# Antibody Fv design against Caenorhabditis elegans R07B1.6

Target, uncharacterized protein R07B1.6: MHLFFAHILAVSIVVRITDSCAATSGTTTTTIAPTTCTTCTTDLIGIVTGNDGDMTPTSAITADANGCSVITYTCERTPVVATDVVLITFYSDSQNPTDVGTENGVGTANVVMNCVNGQWVKEGIVINDVECQIIT

Starting Fv, with heavy (HC) and light (LC) chains each numbered sequentially: VH: QITLKESGPTLVKPTQTLTLTCTVSGFSLTRHSVNWIRQPPGKALEWLGVIHNNDFKNYNAAFMSRLTITKDNSKNQVVLTMNNMDPVDTATYYCARRPDGKANFYFAYWGQGTLVTVSS VL: DIQMTQSPSSLSASVGDRVTITCKASQDISKFLAWYQQKPGKAPKLLIYDASNRYTGVPDRFSGSGYGTDFTFTISSLQPEDIATYFCQQDLQLPYTFGQGTKLEIK

Structure prediction before any mutation:
Amino acid sequence: MHLFFAHILAVSIVVRITDSCAATSGTTTTTIAPTTCTTCTTDLIGIVTGNDGDMTPTSAITADANGCSVITYTCERTPVVATDVVLITFYSDSQNPTDVGTENGVGTANVVMNCVNGQWVKEGIVINDVECQIIT
Amino acid sequence: QITLKESGPTLVKPTQTLTLTCTVSGFSLTRHSVNWIRQPPGKALEWLGVIHNNDFKNYNAAFMSRLTITKDNSKNQVVLTMNNMDPVDTATYYCARRPDGKANFYFAYWGQGTLVTVSS
Amino acid sequence: DIQMTQSPSSLSASVGDRVTITCKASQDISKFLAWYQQKPGKAPKLLIYDASNRYTGVPDRFSGSGYGTDFTFTISSLQPEDIATYFCQQDLQLPYTFGQGTKLEIK
Repeated sequence: MHLFFAHILAVSIVVRITDSCAATSGTTTTTIAPTTCTTCTTDLIGIVTGNDGDMTPTSAITADANGCSVITYTCERTPVVATDVVLITFYSDSQNPTDVGTENGVGTANVVMNCVNGQWVKEGIVINDVECQIIT
Repeated sequence: QITLKESGPTLVKPTQTLTLTCTVSGFSLTRHSVNWIRQPPGKALEWLGVIHNNDFKNYNAAFMSRLTITKDNSKNQVVLTMNNMDPVDTATYYCARRPDGKANFYFAYWGQGTLVTVSS
Repeated sequence: DIQMTQSPSSLSASVGDRVTITCKASQDISKFLAWYQQKPGKAPKLLIYDASNRYTGVPDRFSGSGYGTDFTFTISSLQPEDIATYFCQQDLQLPYTFGQGTKLEIK
């Protein structure tokens, strides 16, 4: 069931060079309808733990100029310690961490992601997990 | 069971280089930092430095010119190297680890310590 | 560096007594203070973190309080096994620094 759904989506993307459904471009609609860019929730992002210095980041969802959701994760001690080296790492798949990006800061670090087609996206990559780490 | 154990020479002559090895068990150096801390006889503990899970290092500025911390994740070993030893460096040397799930630099797990005497 | 100064430097008390040790930081360290117990010839043992939180497995008779520069560690009813040196540590900033310790003896 789950595999069938995922397989269909992947196949459609691959096949597209010809007609059968490729079609599809009959779609006159945008791939980003307002509701698909406003449906993202914090539940879509897992919080990675287990490494030394890991803590739970705070999050806030806001809207951009087009009304689409933006999430900001903030990694910092409470109260903020201005000398901390802070890392916030974002993962496409925390079970396979090869698609890893990191933002760093002193005292605090942030990562910002956009809601696209019901998923949180950064730099064209779907992000499913974040890790907040205090390294002093 | 989490353990740390220091090993190396117990007697070093002035000007020589000290090398101590911290062997860890029950946790991975790819996930946890290890700190070196020393205690001169009858005096306060002194934090020397840390090597983090991601290879970041921080050193106490007072020792930074002669202190190096390295590790081998596959051997579960963290190595302290301190150059130009002096009799004032006589101390018990500990390796230590932070508690699980805390963002603080408090040390919940300690090795038993090794006394290093620096004497001619 | 942040200086940590403890009082008293030594103290003698009877089993069952309430024991209080103080630690003063040379600057505001918020809640970023730990307390340790160290018995002769042994490694330190973490008792209290974030000024007032008891670490796992630490008996209820050990407690801590304070914020900013002035901190207090208390043993509510002294036990024979509590003979040790007790010291504080700040983790606000590098280098992490420790108090000189308070040696506790039992009469």

All structures and effects on binding described here are computed predictions, not laboratory measurements.

## CDR-H1, CDR-L3 and CDR-H3

The first variant makes HC H32R in the starting design, which has no reliable placement on the target and so no contacts to read. If this change is made, the binder is predicted to bind about equally well. Its placement stays uncertain, and the histidine is kept.

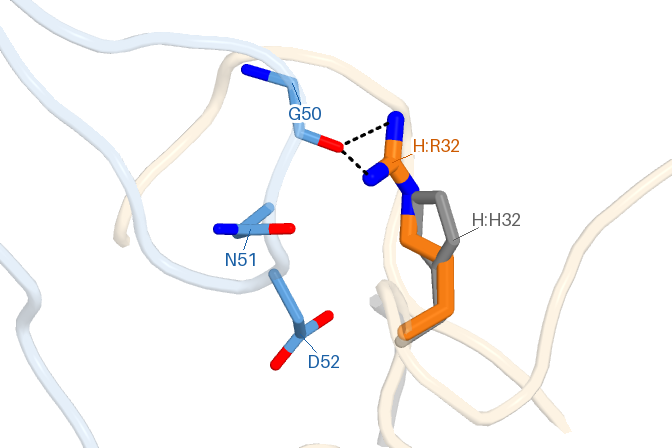
HC H32R near target G50, N51 and D52, with the old side chain gray, the new one orange and target residues blue. These views use one predicted model apiece and draw its polar contacts as dashes; some don't hold up in repeat predictions, and the text doesn't count them.

LC Q93S shortens a polar CDR-L3 side chain whose partners are likewise unknown. Binding is expected to stay level with the starting design. The complex remains ill defined, and the change is dropped.

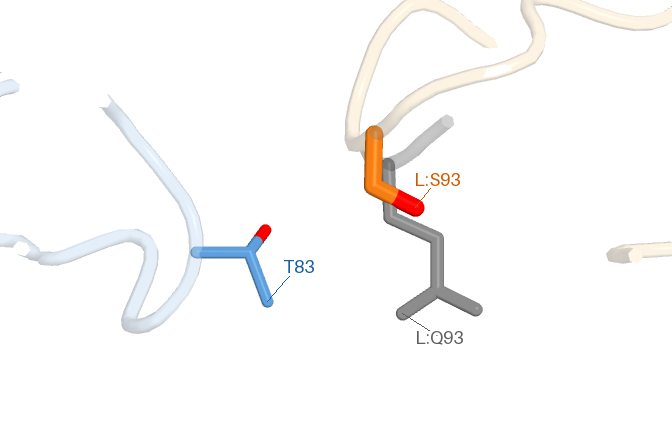
LC Q93S near target T83.

HC S33H and HC F105L enlarge a CDR-H1 residue and remove a CDR-H3 ring, neither with known contacts. With this pair, the modelled association seems to deteriorate. There is no dependable structure to explain why.

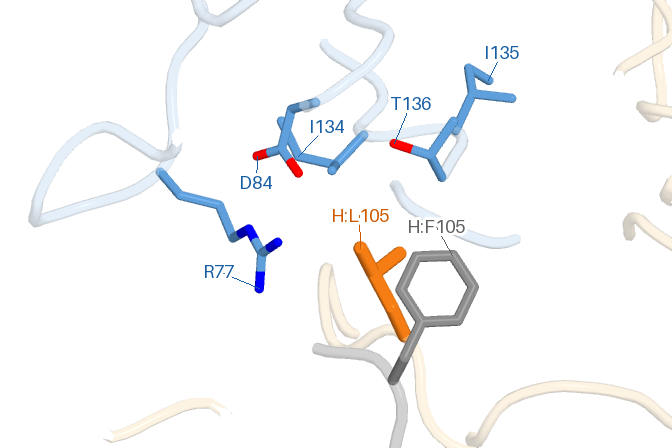
HC F105L near target R77, I134 and T136.

## CDR-H2, CDR-H3 and the target's C-terminal strand

HC N58F puts an aromatic ring in place of a CDR-H2 asparagine with no established partners. In summary, the prediction is an improvement, and this becomes the best design so far. The Fv now takes a defined position, with HC F58 against target I135 and T136. A nonpolar surface probably anchors the end of this strand better than an amide does.

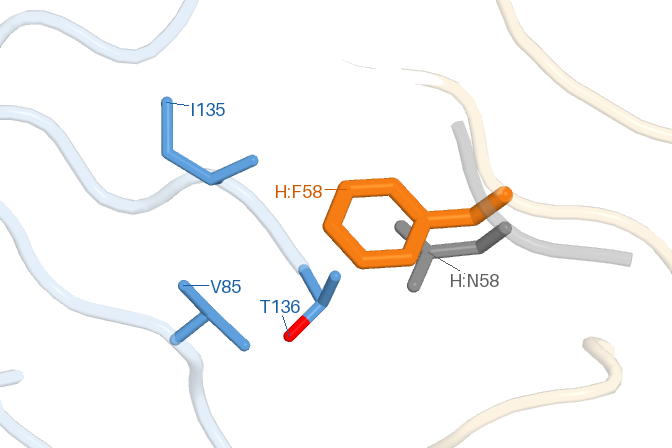
HC N58F with target V85, I135 and T136.

Next come HC N53L and HC F56I. The asparagine grazes target N51, D52 and Q133, while the phenylalanine rests on target L87 and I135. Benchmarked against the best design so far, the variant ranks about equally for predicted binding and is not kept. HC L53 lies against target N51, HC I56 has no stable partner, and HC F58 loses target I135. Gains and losses may cancel.

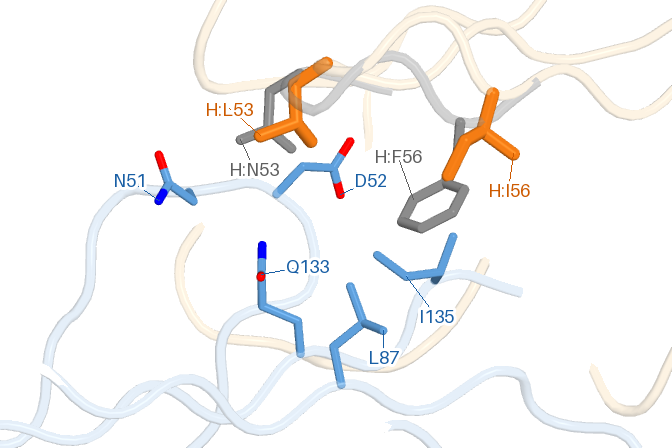
HC N53L and HC F56I with target N51, L87, Q133 and I135.

HC A103I enlarges an alanine touching target M55 and I134, and LC Y96L removes a tyrosine hydrogen-bonded to the backbone of target T136. If both changes are made, the prediction is that the binder will probably bind worse. HC I103 meets target G53, M55 and R77 but not I134, and LC L96 makes no lasting contact. A looser hold on the target's C-terminus could be responsible, through either change.

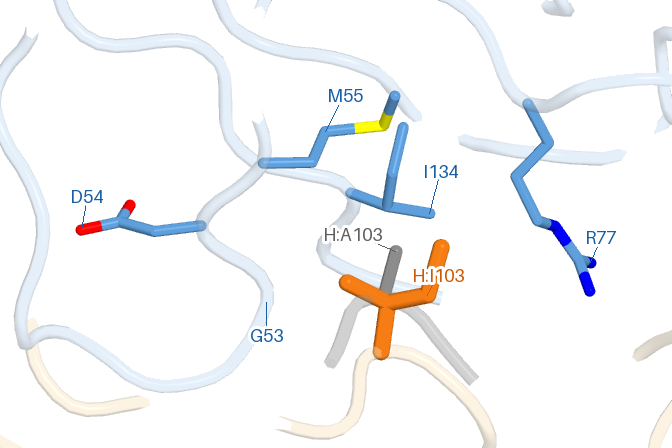
HC A103I with target G53, M55, R77 and I134.

HC H52D replaces a histidine that sits against target I135 and hydrogen-bonds to its backbone. Binding is expected to decrease sharply relative to the best design so far. The Fv no longer has a reliable placement. Aspartate likely fails because it lacks the ring, normally cannot donate a side-chain hydrogen bond, and brings a charge beside a nonpolar residue.

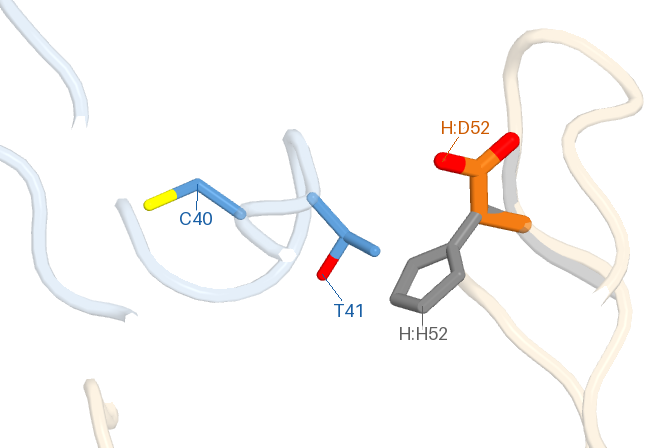
HC H52D near target C40 and T41, with the old binder laid onto the new pose.

## Around the target's D52 and R77 loops

HC R98F replaces an arginine salt-bridged to target D52, and LC K31Y replaces a lysine hydrogen-bonded to the backbone of target T78. With these changes, the modelled association improves greatly, and both are carried forward. HC F98 lies against target D52, which gains a hydrogen bond from HC H32 while losing one from the HC S33 side chain. LC Y31 keeps the bond to target T78 and adds contact with P79. The rings may fit these loops better than flexible charged side chains, though this variant cannot divide the credit.

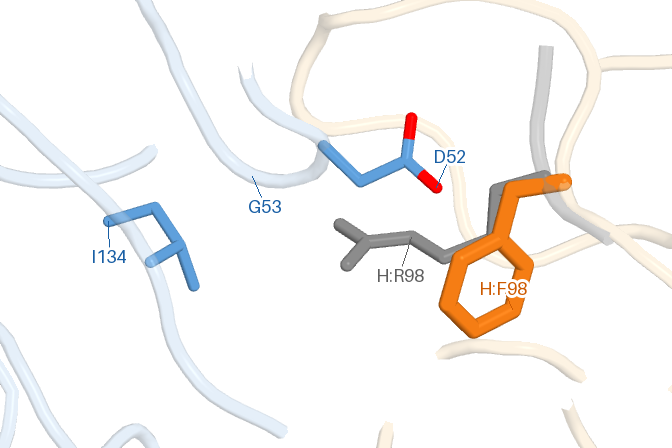
HC R98F with target D52, G53 and I134.

HC K102G and HC A103P alter residues whose backbones bond to those of target G53 and D54, respectively; the alanine also touches target G53 and I134. The predicted result is neutral, and the pair is not kept. Both backbone bonds disappear, while the proline spreads over target G53, M55, R77 and I134, perhaps compensating.

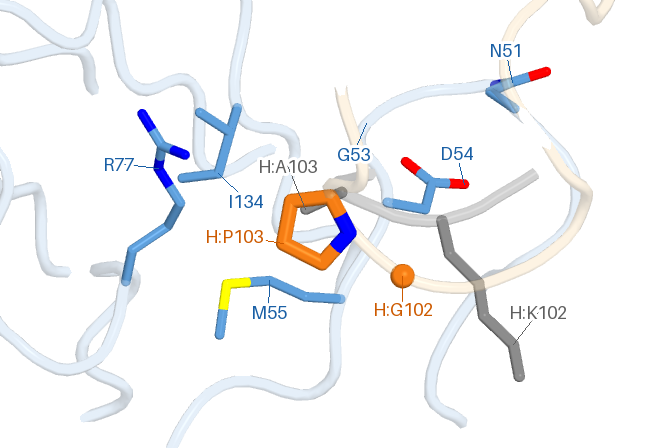
HC K102G and HC A103P with target G53, D54, M55 and I134.

HC S33Y is paired with LC Q93N. The serine's backbone bonds to target D52, and the glutamine only brushes target T83. Against the best design so far, this variant ranks lower for predicted binding. HC Y33 adds hydrogen bonds to target Q133 and the D52 backbone, and LC N93 bonds to target T83, but HC N53 loses target N51 and Q133. The tyrosine may displace useful contacts, although its effect is not isolated.

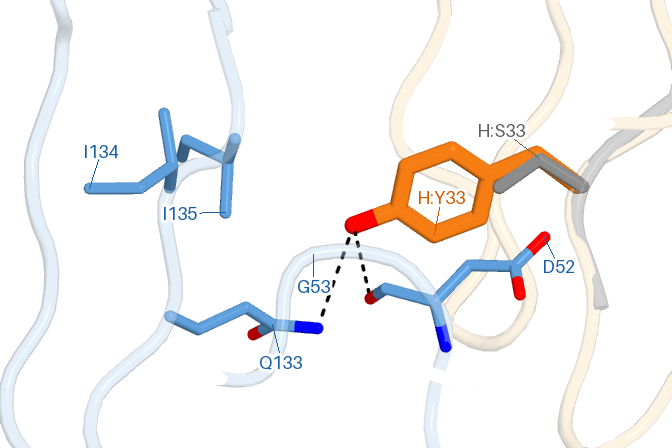
HC S33Y with target D52 and Q133, the old binder laid onto the new pose.

HC D100S changes an aspartate that skims target D52, and HC A103G removes the methyl group from a residue touching target G53 and I134. If both are made, the binder is predicted to bind worse. HC S100 has no stable partner, and HC G103 keeps only its backbone bond to target D54. Lost packing or a more flexible loop could account for this.

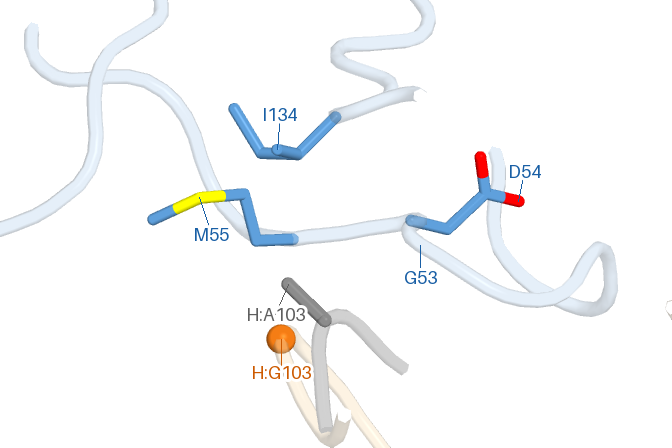
HC A103G with target G53, D54, M55 and I134.

HC A103P is now combined with HC N104Y. The alanine contacts target G53, D54 and I134, whereas the asparagine has no regular partner. Binding is expected to decrease relative to the best design so far. The proline touches target G53, M55 and I134, the tyrosine finds no lasting contact, and HC F56 and HC F98 lose target I135 and D52, respectively. Since proline is tolerated in the earlier pair, the tyrosine may be distorting the loop.

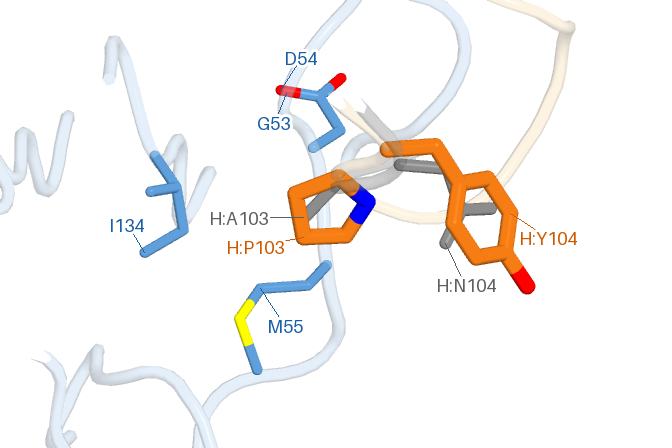
HC A103P and HC N104Y with target G53, D54, M55 and I134.

The same HC A103P change next accompanies LC Y96W, at a tyrosine that touches target T136 and bonds to its backbone. With these changes, the modelled association seems to hold, and neither is adopted. The proline covers target G53, D54, M55 and I134, and LC W96 stays against target T136 without the hydrogen bond. An aromatic ring may matter more there than the hydroxyl.

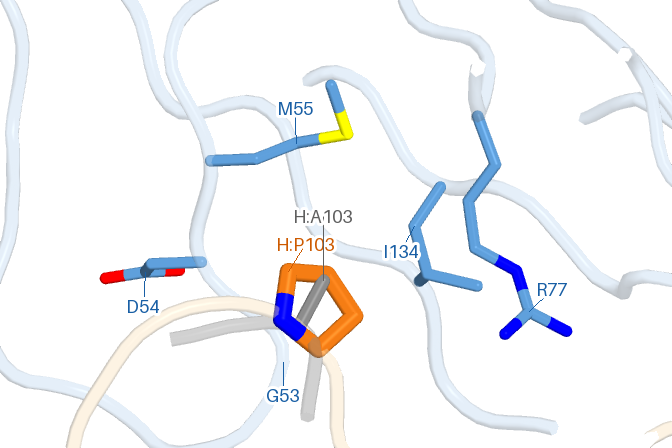
HC A103P with target G53, D54, M55 and I134.

HC K102G alone removes the side chain of a lysine that bonds to target G53 backbone to backbone. The prediction amounts to a neutral change, so the lysine stays. Glycine keeps that bond and adds one to the backbone of target D54, suggesting that this position works mainly through its main chain.

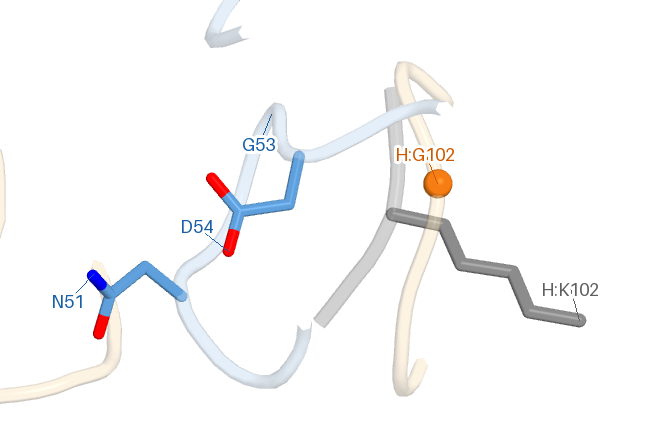
HC K102G with target N51, G53 and D54.

HC S33R puts a long, positive side chain on the residue whose backbone bonds to target D52. Benchmarked against the best design so far, it ranks far lower for predicted binding. The arginine forms a salt bridge with target D52 and bonds to the backbones of I134 and I135. However, HC H52 loses its bond to target T136, and HC N53 loses target N51 and Q133. As with tyrosine, bulk here seems to disturb CDR-H2, outweighing the charge pairing.

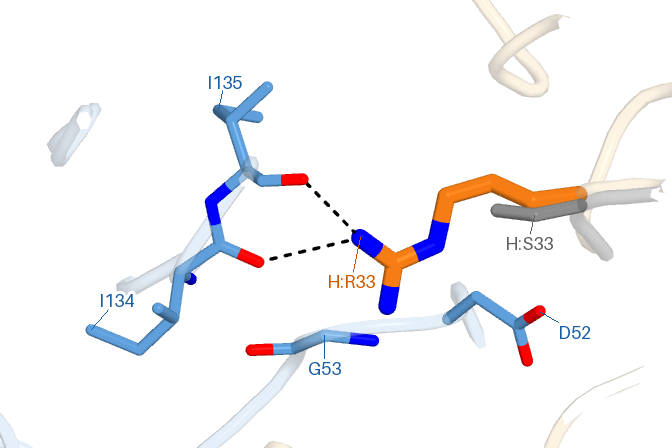
HC S33R with target D52, I134 and I135.

LC L92Y replaces a leucine that rests on target V81 and bonds through its backbone to target R77. If this change is made, the binder is predicted to bind better, and the variant becomes the best design so far. The tyrosine has the same partners, so the contacts do not explain the gain; its broader ring may simply fit more closely.

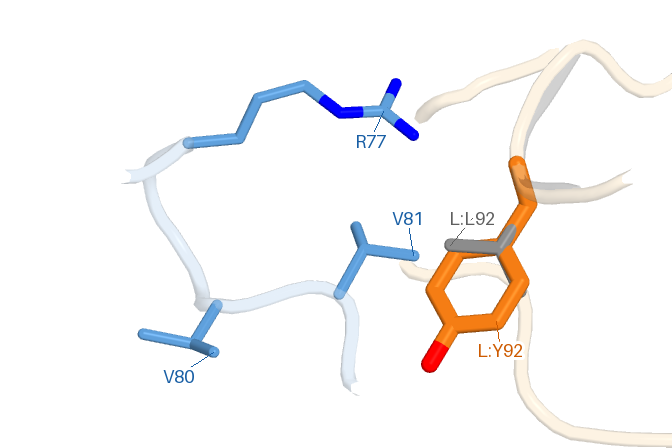
LC L92Y with target R77, V80 and V81.

HC A103P is tested alone, again replacing the alanine that touches target G53 and I134 and bonds to D54. Binding is expected to stay level with the best design so far, which keeps alanine. Proline adds packing on target D54 and M55 but has no amide hydrogen to donate, and the backbone bonds of both HC 102 and HC 103 vanish. The trade appears even.

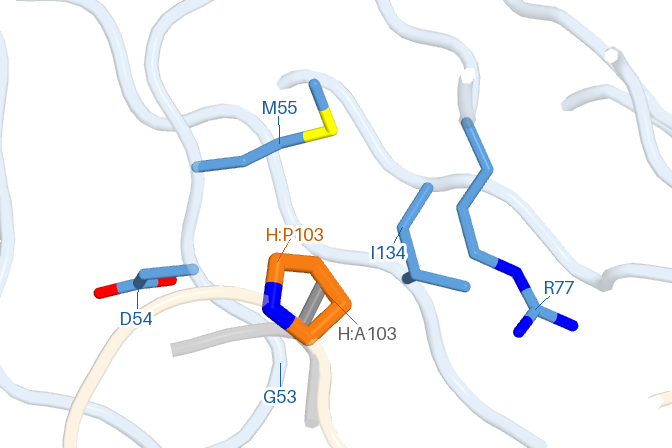
HC A103P with target G53, D54, M55 and I134.

HC T30S trims a threonine that only grazes target N51. With this change, the modelled association seems to hold, and threonine is retained. Serine makes the same faint contact, so the methyl group probably contributes little.

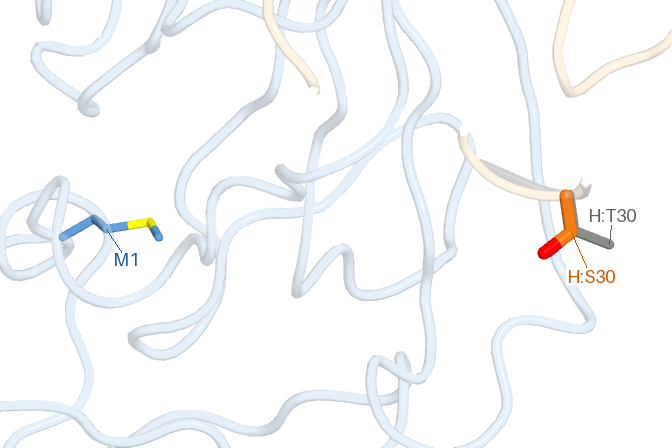
HC T30S near target M1.

HC F98R and LC Y92L restore two starting residues, replacing rings that lie on target D52 and V81, respectively. In summary, the prediction is a large setback. HC R98 forms a salt bridge with target D52 and bonds to the I134 backbone, while LC L92 keeps the tyrosine's partners. HC H32 and the HC S33 backbone lose target D52, although the serine side chain gains it. The drop looks larger than the gain from LC L92Y alone, suggesting that HC F98 also matters, perhaps by letting CDR-H1 engage the aspartate.

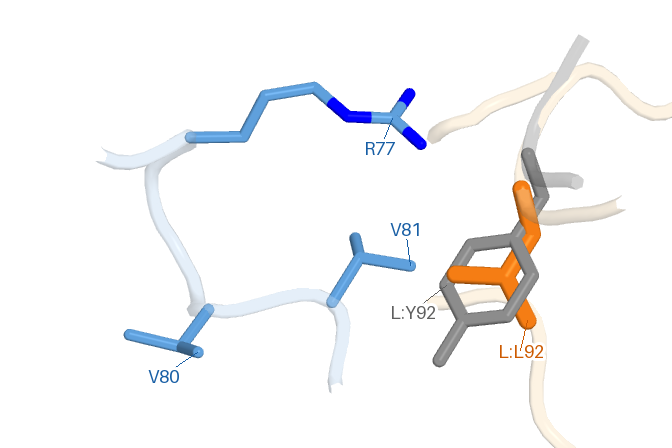
LC Y92L with target R77, V80 and V81.

## The whole interface

The best design overall carries HC N58F, HC R98F, LC K31Y and LC L92Y. It has a confidently modelled interface and is predicted to bind far better than the start.

Final sequence: VH: QITLKESGPTLVKPTQTLTLTCTVSGFSLTRHSVNWIRQPPGKALEWLGVIHNNDFKFYNAAFMSRLTITKDNSKNQVVLTMNNMDPVDTATYYCARFPDGKANFYFAYWGQGTLVTVSS VL: DIQMTQSPSSLSASVGDRVTITCKASQDISYFLAWYQQKPGKAPKLLIYDASNRYTGVPDRFSGSGYGTDFTFTISSLQPEDIATYFCQQDYQLPYTFGQGTKLEIK

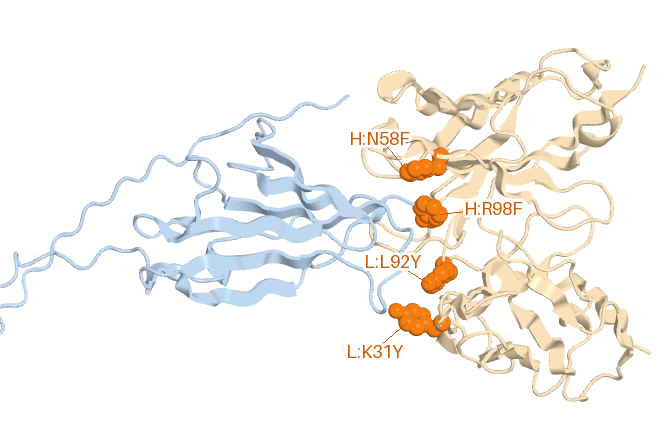
The final complex, with the target pale blue, the binder pale orange and side chains that differ from the start as orange spheres.

The predictions favor aromatic side chains on three parts of this target. At its C-terminal strand, they favor phenylalanine at HC 58, covering target V85, I135 and T136, and histidine at HC 52, offering both packing and a hydrogen bond. At target D52, they favor phenylalanine at HC 98, with hydrogen bonds supplied by HC H32 and the backbone of a small HC S33. Along target R77 to V81, they favor tyrosine at LC 92; tyrosine at LC 31 is supported only as part of a pair.

In CDR-H3, HC 102 can do without its side chain, and alanine or proline suits HC 103. LC 96 is probably best kept aromatic. The predictions argue against aspartate at HC 52 and large residues at HC 33 and, from paired changes only, against arginine at HC 98, glycine or isoleucine at HC 103, and tyrosine at HC 104. A salt bridge to target D52 is not enough in itself: both variants that introduce one lose neighbouring contacts and are predicted to bind far worse.